Researcher: The target is a predicted ester cyclase from Halobacteria: MIIPENERLVRDFVADVLNDKRYDAITEYCHEDVVMHRPGDVDEVGLDAYIEHYRHLHRAFPDFHATIEDALADGDRVGLRLALTGTHEGELLGRAPTGTSVSFSAQIIYRLSDGRIAEEWHESDRLGLLRQLSAL

The starting binder is a nanobody of 118 residues: QVQLVESGGGLVQPGGSLRLSCVDSRSIPDFLILNWYRQAPGKERELVAALIPELGAEYADSVKGRFTISRDNAKNTVYLQMRDLKPEDTAVYYCNLTNINTDRSTPWGQGTQVTVSS

Here is the predicted structure of the unmutated complex.
Amino acid sequence: MIIPENERLVRDFVADVLNDKRYDAITEYCHEDVVMHRPGDVDEVGLDAYIEHYRHLHRAFPDFHATIEDALADGDRVGLRLALTGTHEGELLGRAPTGTSVSFSAQIIYRLSDGRIAEEWHESDRLGLLRQLSAL
Amino acid sequence: QVQLVESGGGLVQPGGSLRLSCVDSRSIPDFLILNWYRQAPGKERELVAALIPELGAEYADSVKGRFTISRDNAKNTVYLQMRDLKPEDTAVYYCNLTNINTDRSTPWGQGTQVTVSS
């Protein structure tokens, strides 16, 4: 089976950046002005913001791992359903490390342009994550 | 710009009560976690109370049952009601707001001093 090129690029991005923590690879996968859309009217723009997002995530969860549960590609869009796991070993959402192992889900739609990620729309189960970290 | 001002601290005897206030000049969106921290001399700043959207209030074990976090949307104010105060509650108290989606927080203010002494 042949995987669409955009889907393959996004799968490689997940492996190299989210799982293997190769932040230098972000400049290869993403446009300079890449946009990360978040719920609540907050957009983060540019490579530095995108890199810092993953650095922060990996500081909170040094063993962070994303498993692709589903992937769909259509035109310039790739959608992923992700299962995320990690151990809470760094500050997250104002909380000191708890040592708790967590699992939660995310869905991301990527838009690619000229073989690079131009923007993403991210949704994740942040309340479910907080419930797992409920011990202050 | 979010402007947070803490107030309501003071000197109180053990067993006393204080209500701290944290005022924002603008409406507080419903996706923000409302936090109270404290920092005692020589110690790290610690989270003592949080009001989490849809999940409700959470408290550190050291203050559970004695402190109550609340908000008044009409006044854009977050409160920390402290009862049965103890010498170990002596600290500078700070509030901040954390965006649950981005994990970004408002900067620290000057805080408000609470001193519990006989």

Where does it sit?

Modeller: It covers the target's helical residues H56, R126, L127, L130 and R131, and loops around R38 to E44, L92 to R95 and L136. Binder CDR3 supplies I100 against the target's R126, L127 and L130, and D103 against its H56, L92 and L93. In CDR2, L55 meets target L127 and R131, while E58 forms a salt bridge with target R95. Numbering is sequential along each chain, with no antibody scheme. Every structure here, and every gain, loss or lack of change, is computed rather than measured.

Researcher: Does Y59->H + N101->F make the nanobody bind better?

Modeller: No, predicted binding stays about the same, so the start remains the best design so far. Binder position 59 only grazes target L136 either way. F101 still rests on target P39, trading a hydrogen bond to that residue's backbone for one from its own backbone to target R126. Binder T102 loses target V42.

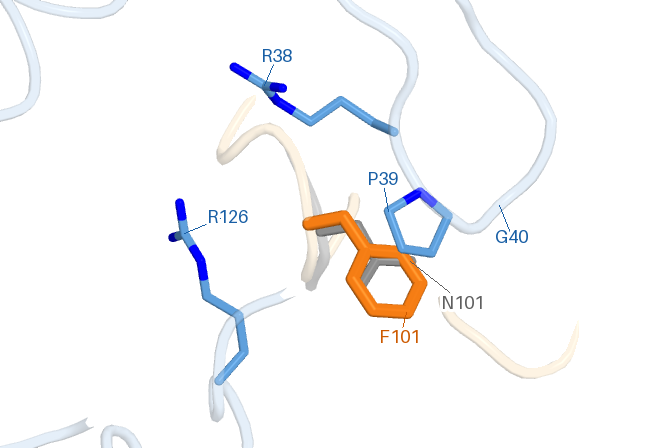
Binder edit N101->F near target P39 and R126, with the old side chain gray, the new one orange and target residues blue. Here and below, any dashes link polar atoms that lie close in one sampled model; the text counts only contacts that most of the models share.

Researcher: Can I52->F + D103->E be regarded as beneficial?

Modeller: No, it is predicted to be highly detrimental. F52 gains packing against target R95 and L130, and E103 gains a salt bridge with target R126. But E103 loses target L92 and the hydrogen bond to the L93 backbone, and binder N101 loses its bond to target P39. Glutamate's extra carbon may upset a close fit, though the bulky F52 could also contribute.

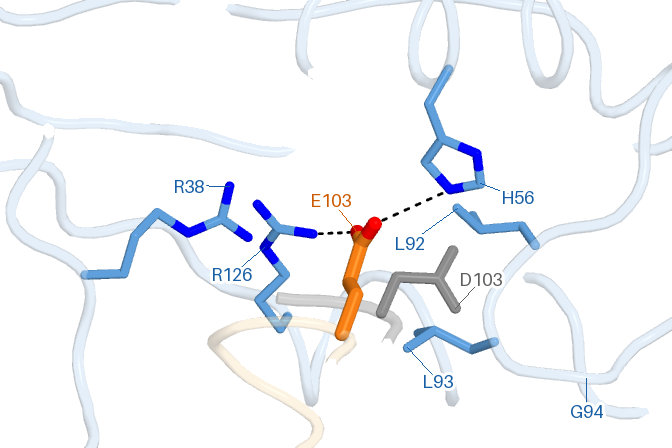
Binder edit D103->E among target H56, L92, L93 and R126.

Researcher: Could P53->L + L55->I + N101->I weaken the interaction?

Modeller: Yes, it is expected to. I55 keeps target R131 but loses L127, and L53 finds no lasting partner. I101 swaps the hydrogen bond to target P39 for backbone bonds to R38 and R126. Binder E54 also leaves target L127, so poorer coverage of that leucine may be part of the cost.

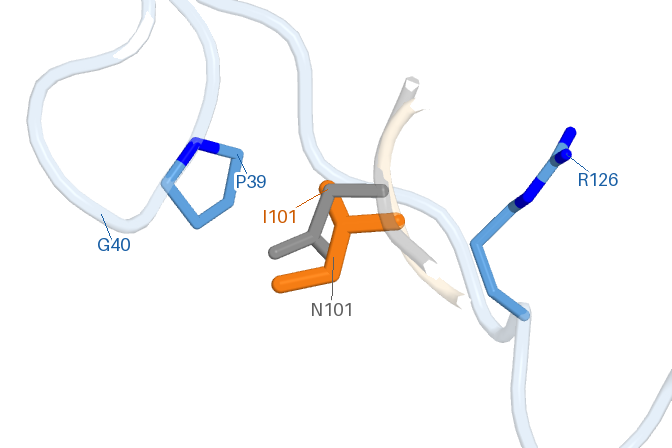
Binder edit N101->I beside target P39, G40 and R126.

Researcher: Does the I33->V + Y59->F + N101->A mutant bind more tightly or more loosely than the best design so far?

Modeller: More loosely, by prediction. V33, one carbon smaller, no longer reaches target L93, while F59 remains at the edge of target L136. A101 exchanges hydrogen bonds much as the tolerated F101 does, which suggests, without isolating it, that the lost hydrophobic contact at 33 matters.

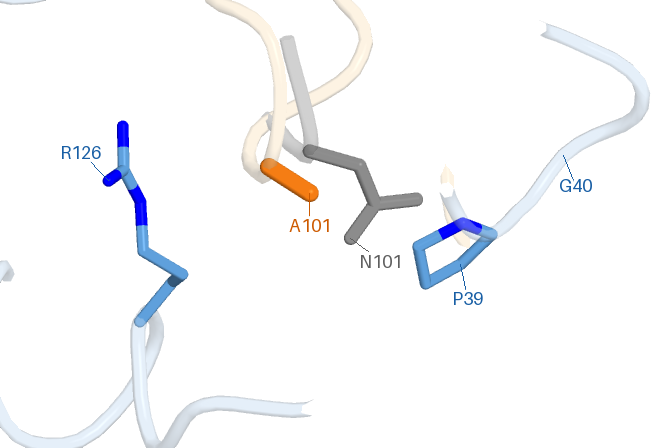
Binder edit N101->A beside target P39, G40 and R126.

Researcher: Would F31->Q + I100->A + N101->V make the binder better?

Modeller: Probably not; the prediction looks worse. Q31 loses target G40, and V101 lies against target R38 and P39 without the hydrogen bond. A100 gives up isoleucine's packing on target R126, L127 and L130. A methyl group is probably too small to cover that patch.

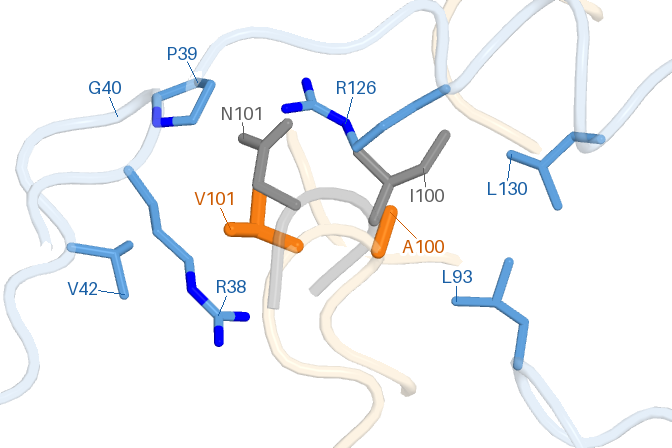
Binder edits N101->V + I100->A with target R38, P39, L93, R126 and L130.

Researcher: Does E58->Y + I100->V improve binding?

Modeller: No, computed binding is worse. Y58 leans on target R95 and A135 but cannot form the salt bridge. V100 holds target R126 and L130 and loses L127. Either edit could be responsible, but shrinking binder position 100 again accompanies a decline.

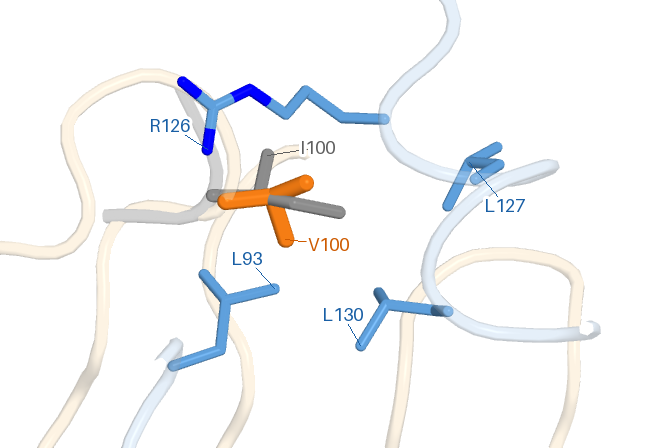
Binder edit I100->V with target L93, R126, L127 and L130.

Researcher: Is L55->W + E58->W beneficial for engaging the target?

Modeller: No, it is modelled as detrimental. W55 retains target R131 but loses L127. W58 lies against target R95, without the salt bridge or the L136 contact. Despite some added packing elsewhere, these large rings seem to fit the surface less well than the side chains they replace.

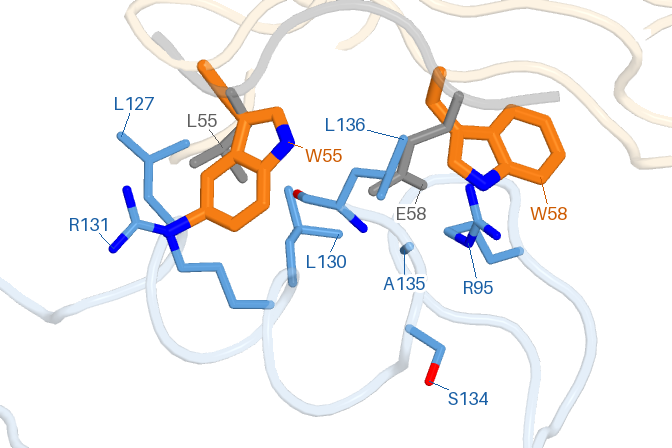
Binder edits L55->W + E58->W with target R95, L127, R131 and L136.

Researcher: Could L55->R + N101->Y + D103->S weaken binding?

Modeller: Yes, the prediction is weaker. R55 loses target L127 and puts a positive charge beside target R131, where repulsion is plausible. Y101 contacts target P39 and R126. S103 gains a hydrogen bond to target R126 but loses those to H56 and the L93 backbone, so it does not reproduce aspartate's link between helix and loop.

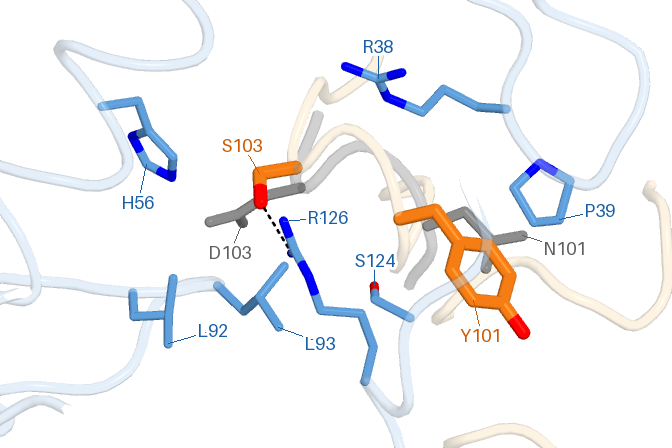
Binder edits D103->S + N101->Y with target P39, H56, L93 and R126.

Researcher: Is binding tighter or looser with N101->G + R104->F?

Modeller: Looser, as modelled. G101 has no side chain to lay against target P39, and it may also make the loop more flexible. F104 touches target E44, but a neutral ring cannot replace arginine's salt bridge to that acid. Both losses could contribute.

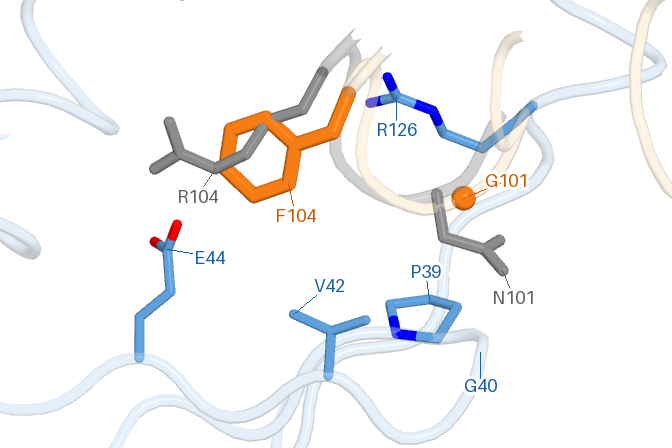
Binder edits N101->G + R104->F with target P39, E44 and R126.

Researcher: Would P29->S + E58->D be an improvement?

Modeller: Probably not; predicted binding looks unchanged. Binder position 29 has no stable contact in either form. D58, though shorter, preserves both the salt bridge with target R95 and the packing against L136.

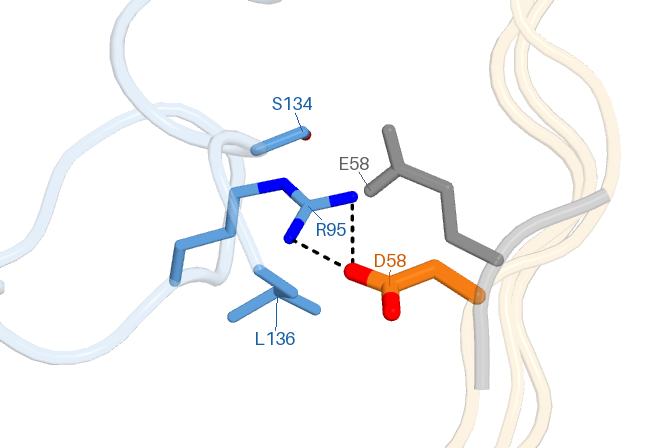
Binder edit E58->D with target R95, S134 and L136.

Researcher: Does E54->I + E58->V + R104->K make it bind better?

Modeller: No, computed binding is about level, and the start is still the best design so far. I54 keeps target L127, and K104 keeps the salt bridge to target E44. V58 contacts target A135 and L136 with no bridge to R95, so that charge pair appears dispensable, unless the other edits compensate.

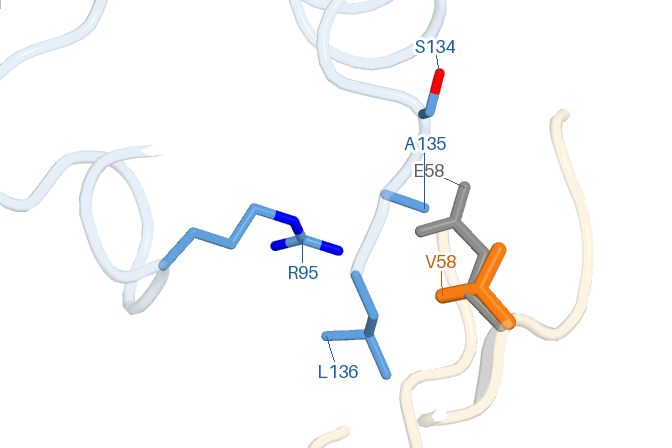
Binder edit E58->V with target R95, A135 and L136.

Researcher: Can Y59->H + T98->I + N101->F be considered beneficial?

Modeller: Yes, it is predicted to help, and all three edits carry forward into the best design so far. Y59->H + N101->F is neutral without the third edit, which points to T98->I. Both threonine and isoleucine touch target L93, but a larger, wholly nonpolar side chain probably suits that leucine better. Binder I33 also picks up target L130.

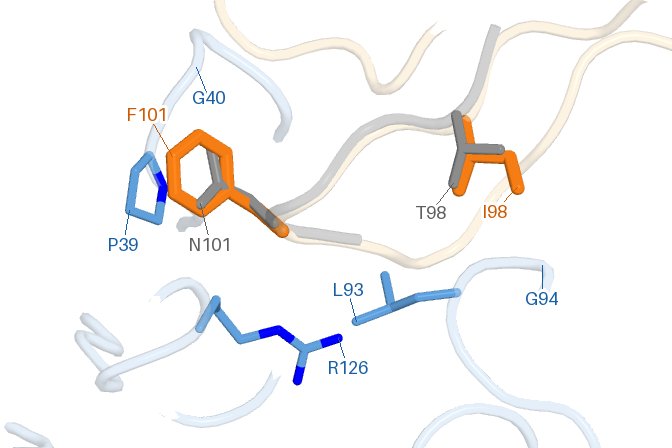
Binder edits N101->F + T98->I with target P39, L93 and R126.

Researcher: Could I33->T + F101->G + D103->E weaken this new design's interaction?

Modeller: Yes, the predicted loss is large. T33 loses target L93 and L130, and G101 only brushes target P39. E103 again gains a salt bridge to target R126 while losing the hydrogen bond to the L93 backbone. Both mutants with E103 fare far worse, which casts suspicion on it, although neither tests it alone.

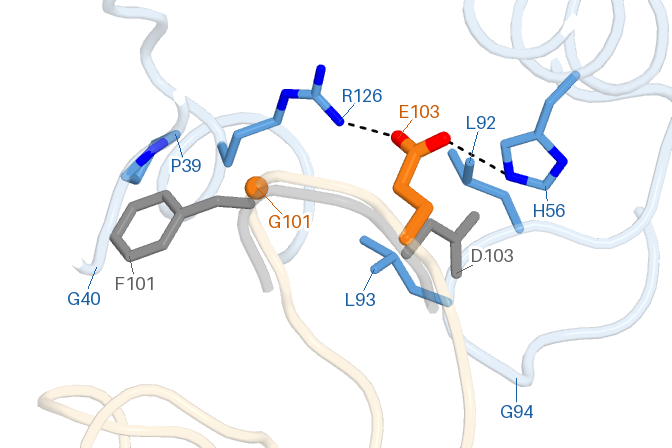
Binder edits D103->E + F101->G with target P39, H56, L93 and R126.

Researcher: Does F31->S + E58->N + H59->Y bind more tightly or more loosely?

Modeller: Neither; it is expected to bind about as well, and the edits are not kept. S31 leaves target G40. N58 retains target L136 but loses its links to R95 and S134, and Y59 stays marginal. The lost contacts seem not to be essential.

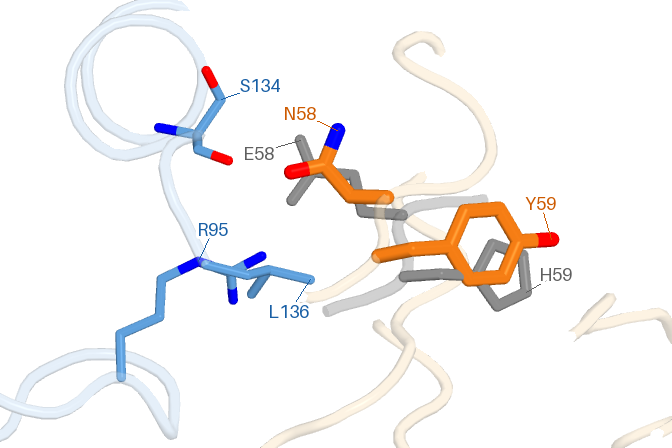
Binder edits E58->N + H59->Y with target R95, S134 and L136.

Researcher: Would L55->I + F101->L make the binder better?

Modeller: Probably not; it is modelled as worse. L101 still meets target P39. However, L55 spans target L127, L130 and R131 in the best design so far, while I55 keeps only the arginine. The two side chains are isomers, so the position of the branch may decide whether they reach the target's leucines.

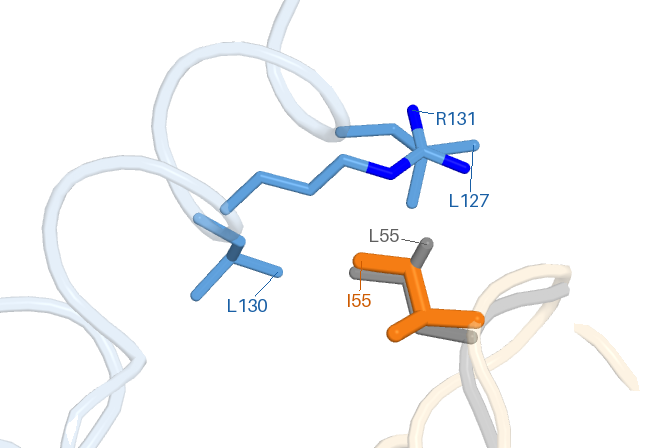
Binder edit L55->I with target L127, L130 and R131.

Researcher: Does E54->R + E58->Q improve binding?

Modeller: Yes, predicted binding goes up, and both edits join the best design so far. R54 rests on target L127 just as glutamate does. Q58 replaces the salt bridge to target R95 with a hydrogen bond and still lies against S134 and L136. Binder I52 gains target L130, while binder D103 loses target L92. These contacts do not clearly explain the gain or assign it to either edit.

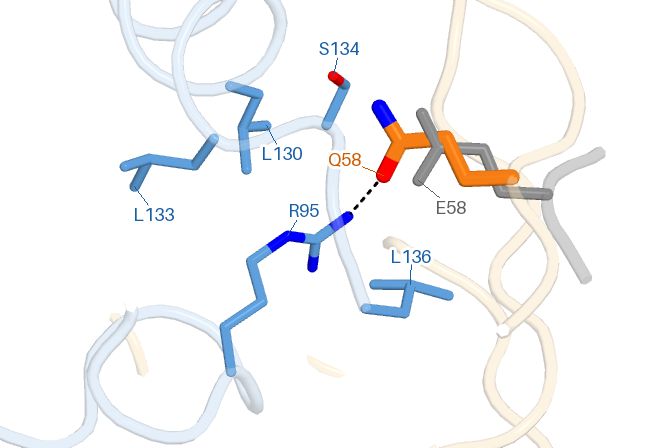
Binder edit E58->Q with target R95, L130, S134 and L136.

Researcher: Can L34->M + I100->M + F101->N be regarded as beneficial?

Modeller: Yes, it is computed to be beneficial, and all three are kept. M34 has no lasting target contact. M100 reaches target L127 as well as R126 and L130, the two that isoleucine covers in the preceding design; its longer, flexible chain may follow the helix better. N101 restores the hydrogen bond to the target's P39 backbone, and binder A60 gains target L136. The edits' shares cannot be separated.

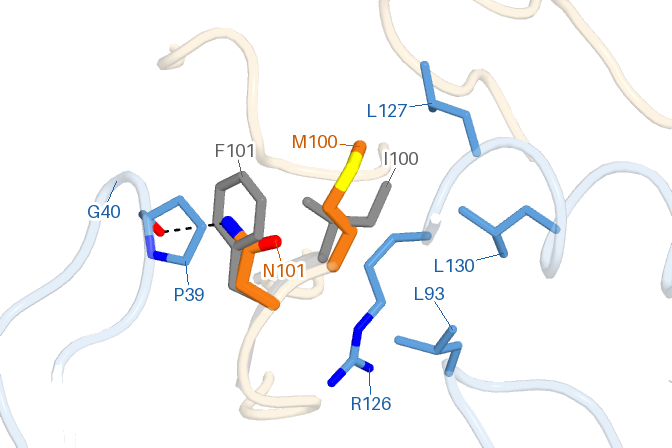
Binder edits I100->M + F101->N with target P39, R126, L127 and L130.

Researcher: Which design is best overall?

Modeller: That mutant, which differs from the start by L34->M + E54->R + E58->Q + Y59->H + T98->I + I100->M. It is predicted to be far better than the start, with a confidently modelled interface. Its sequence is: QVQLVESGGGLVQPGGSLRLSCVDSRSIPDFLIMNWYRQAPGKERELVAALIPRLGAQHADSVKGRFTISRDNAKNTVYLQMRDLKPEDTAVYYCNLINMNTDRSTPWGQGTQVTVSS

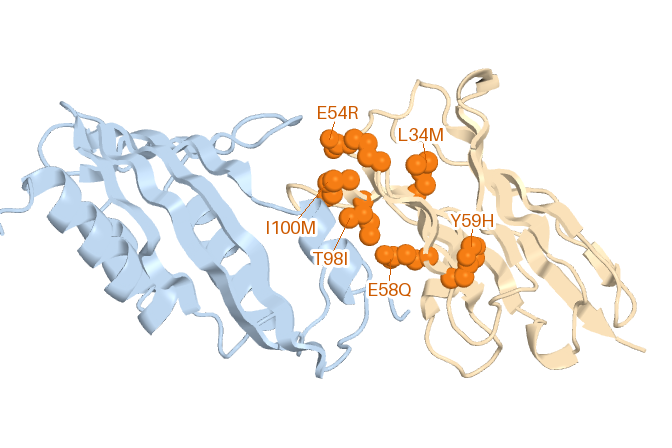
The final complex, with the target pale blue, the binder pale orange and side chains that differ from the start as orange spheres.

Researcher: What does this target want from a binder?

Modeller: The predictions favor well-fitted hydrophobic cover for its leucines. Binder I98 and I33 cover target L93, with I98 the best-isolated gain. Binder M100 and L55 cover the target helix from R126 to R131, suggesting a long nonpolar side chain at 100 and leucine's shape at 55.

Around that core, they favor binder D103 hydrogen bonding to target H56 and the L93 backbone, asparagine or the tolerated phenylalanine at 101 against target P39, and a positive charge at 104 facing target E44. Binder position 58 need not be acidic, and does best as glutamate alongside R54.

Since the edits come in groups, the cautions are inferences. The predictions disfavor smaller side chains at binder positions 33 and 100, replacing L55, aromatic rings at 58, glycine at 101 and, most of all, glutamate at 103, despite the extra salt bridge it offers.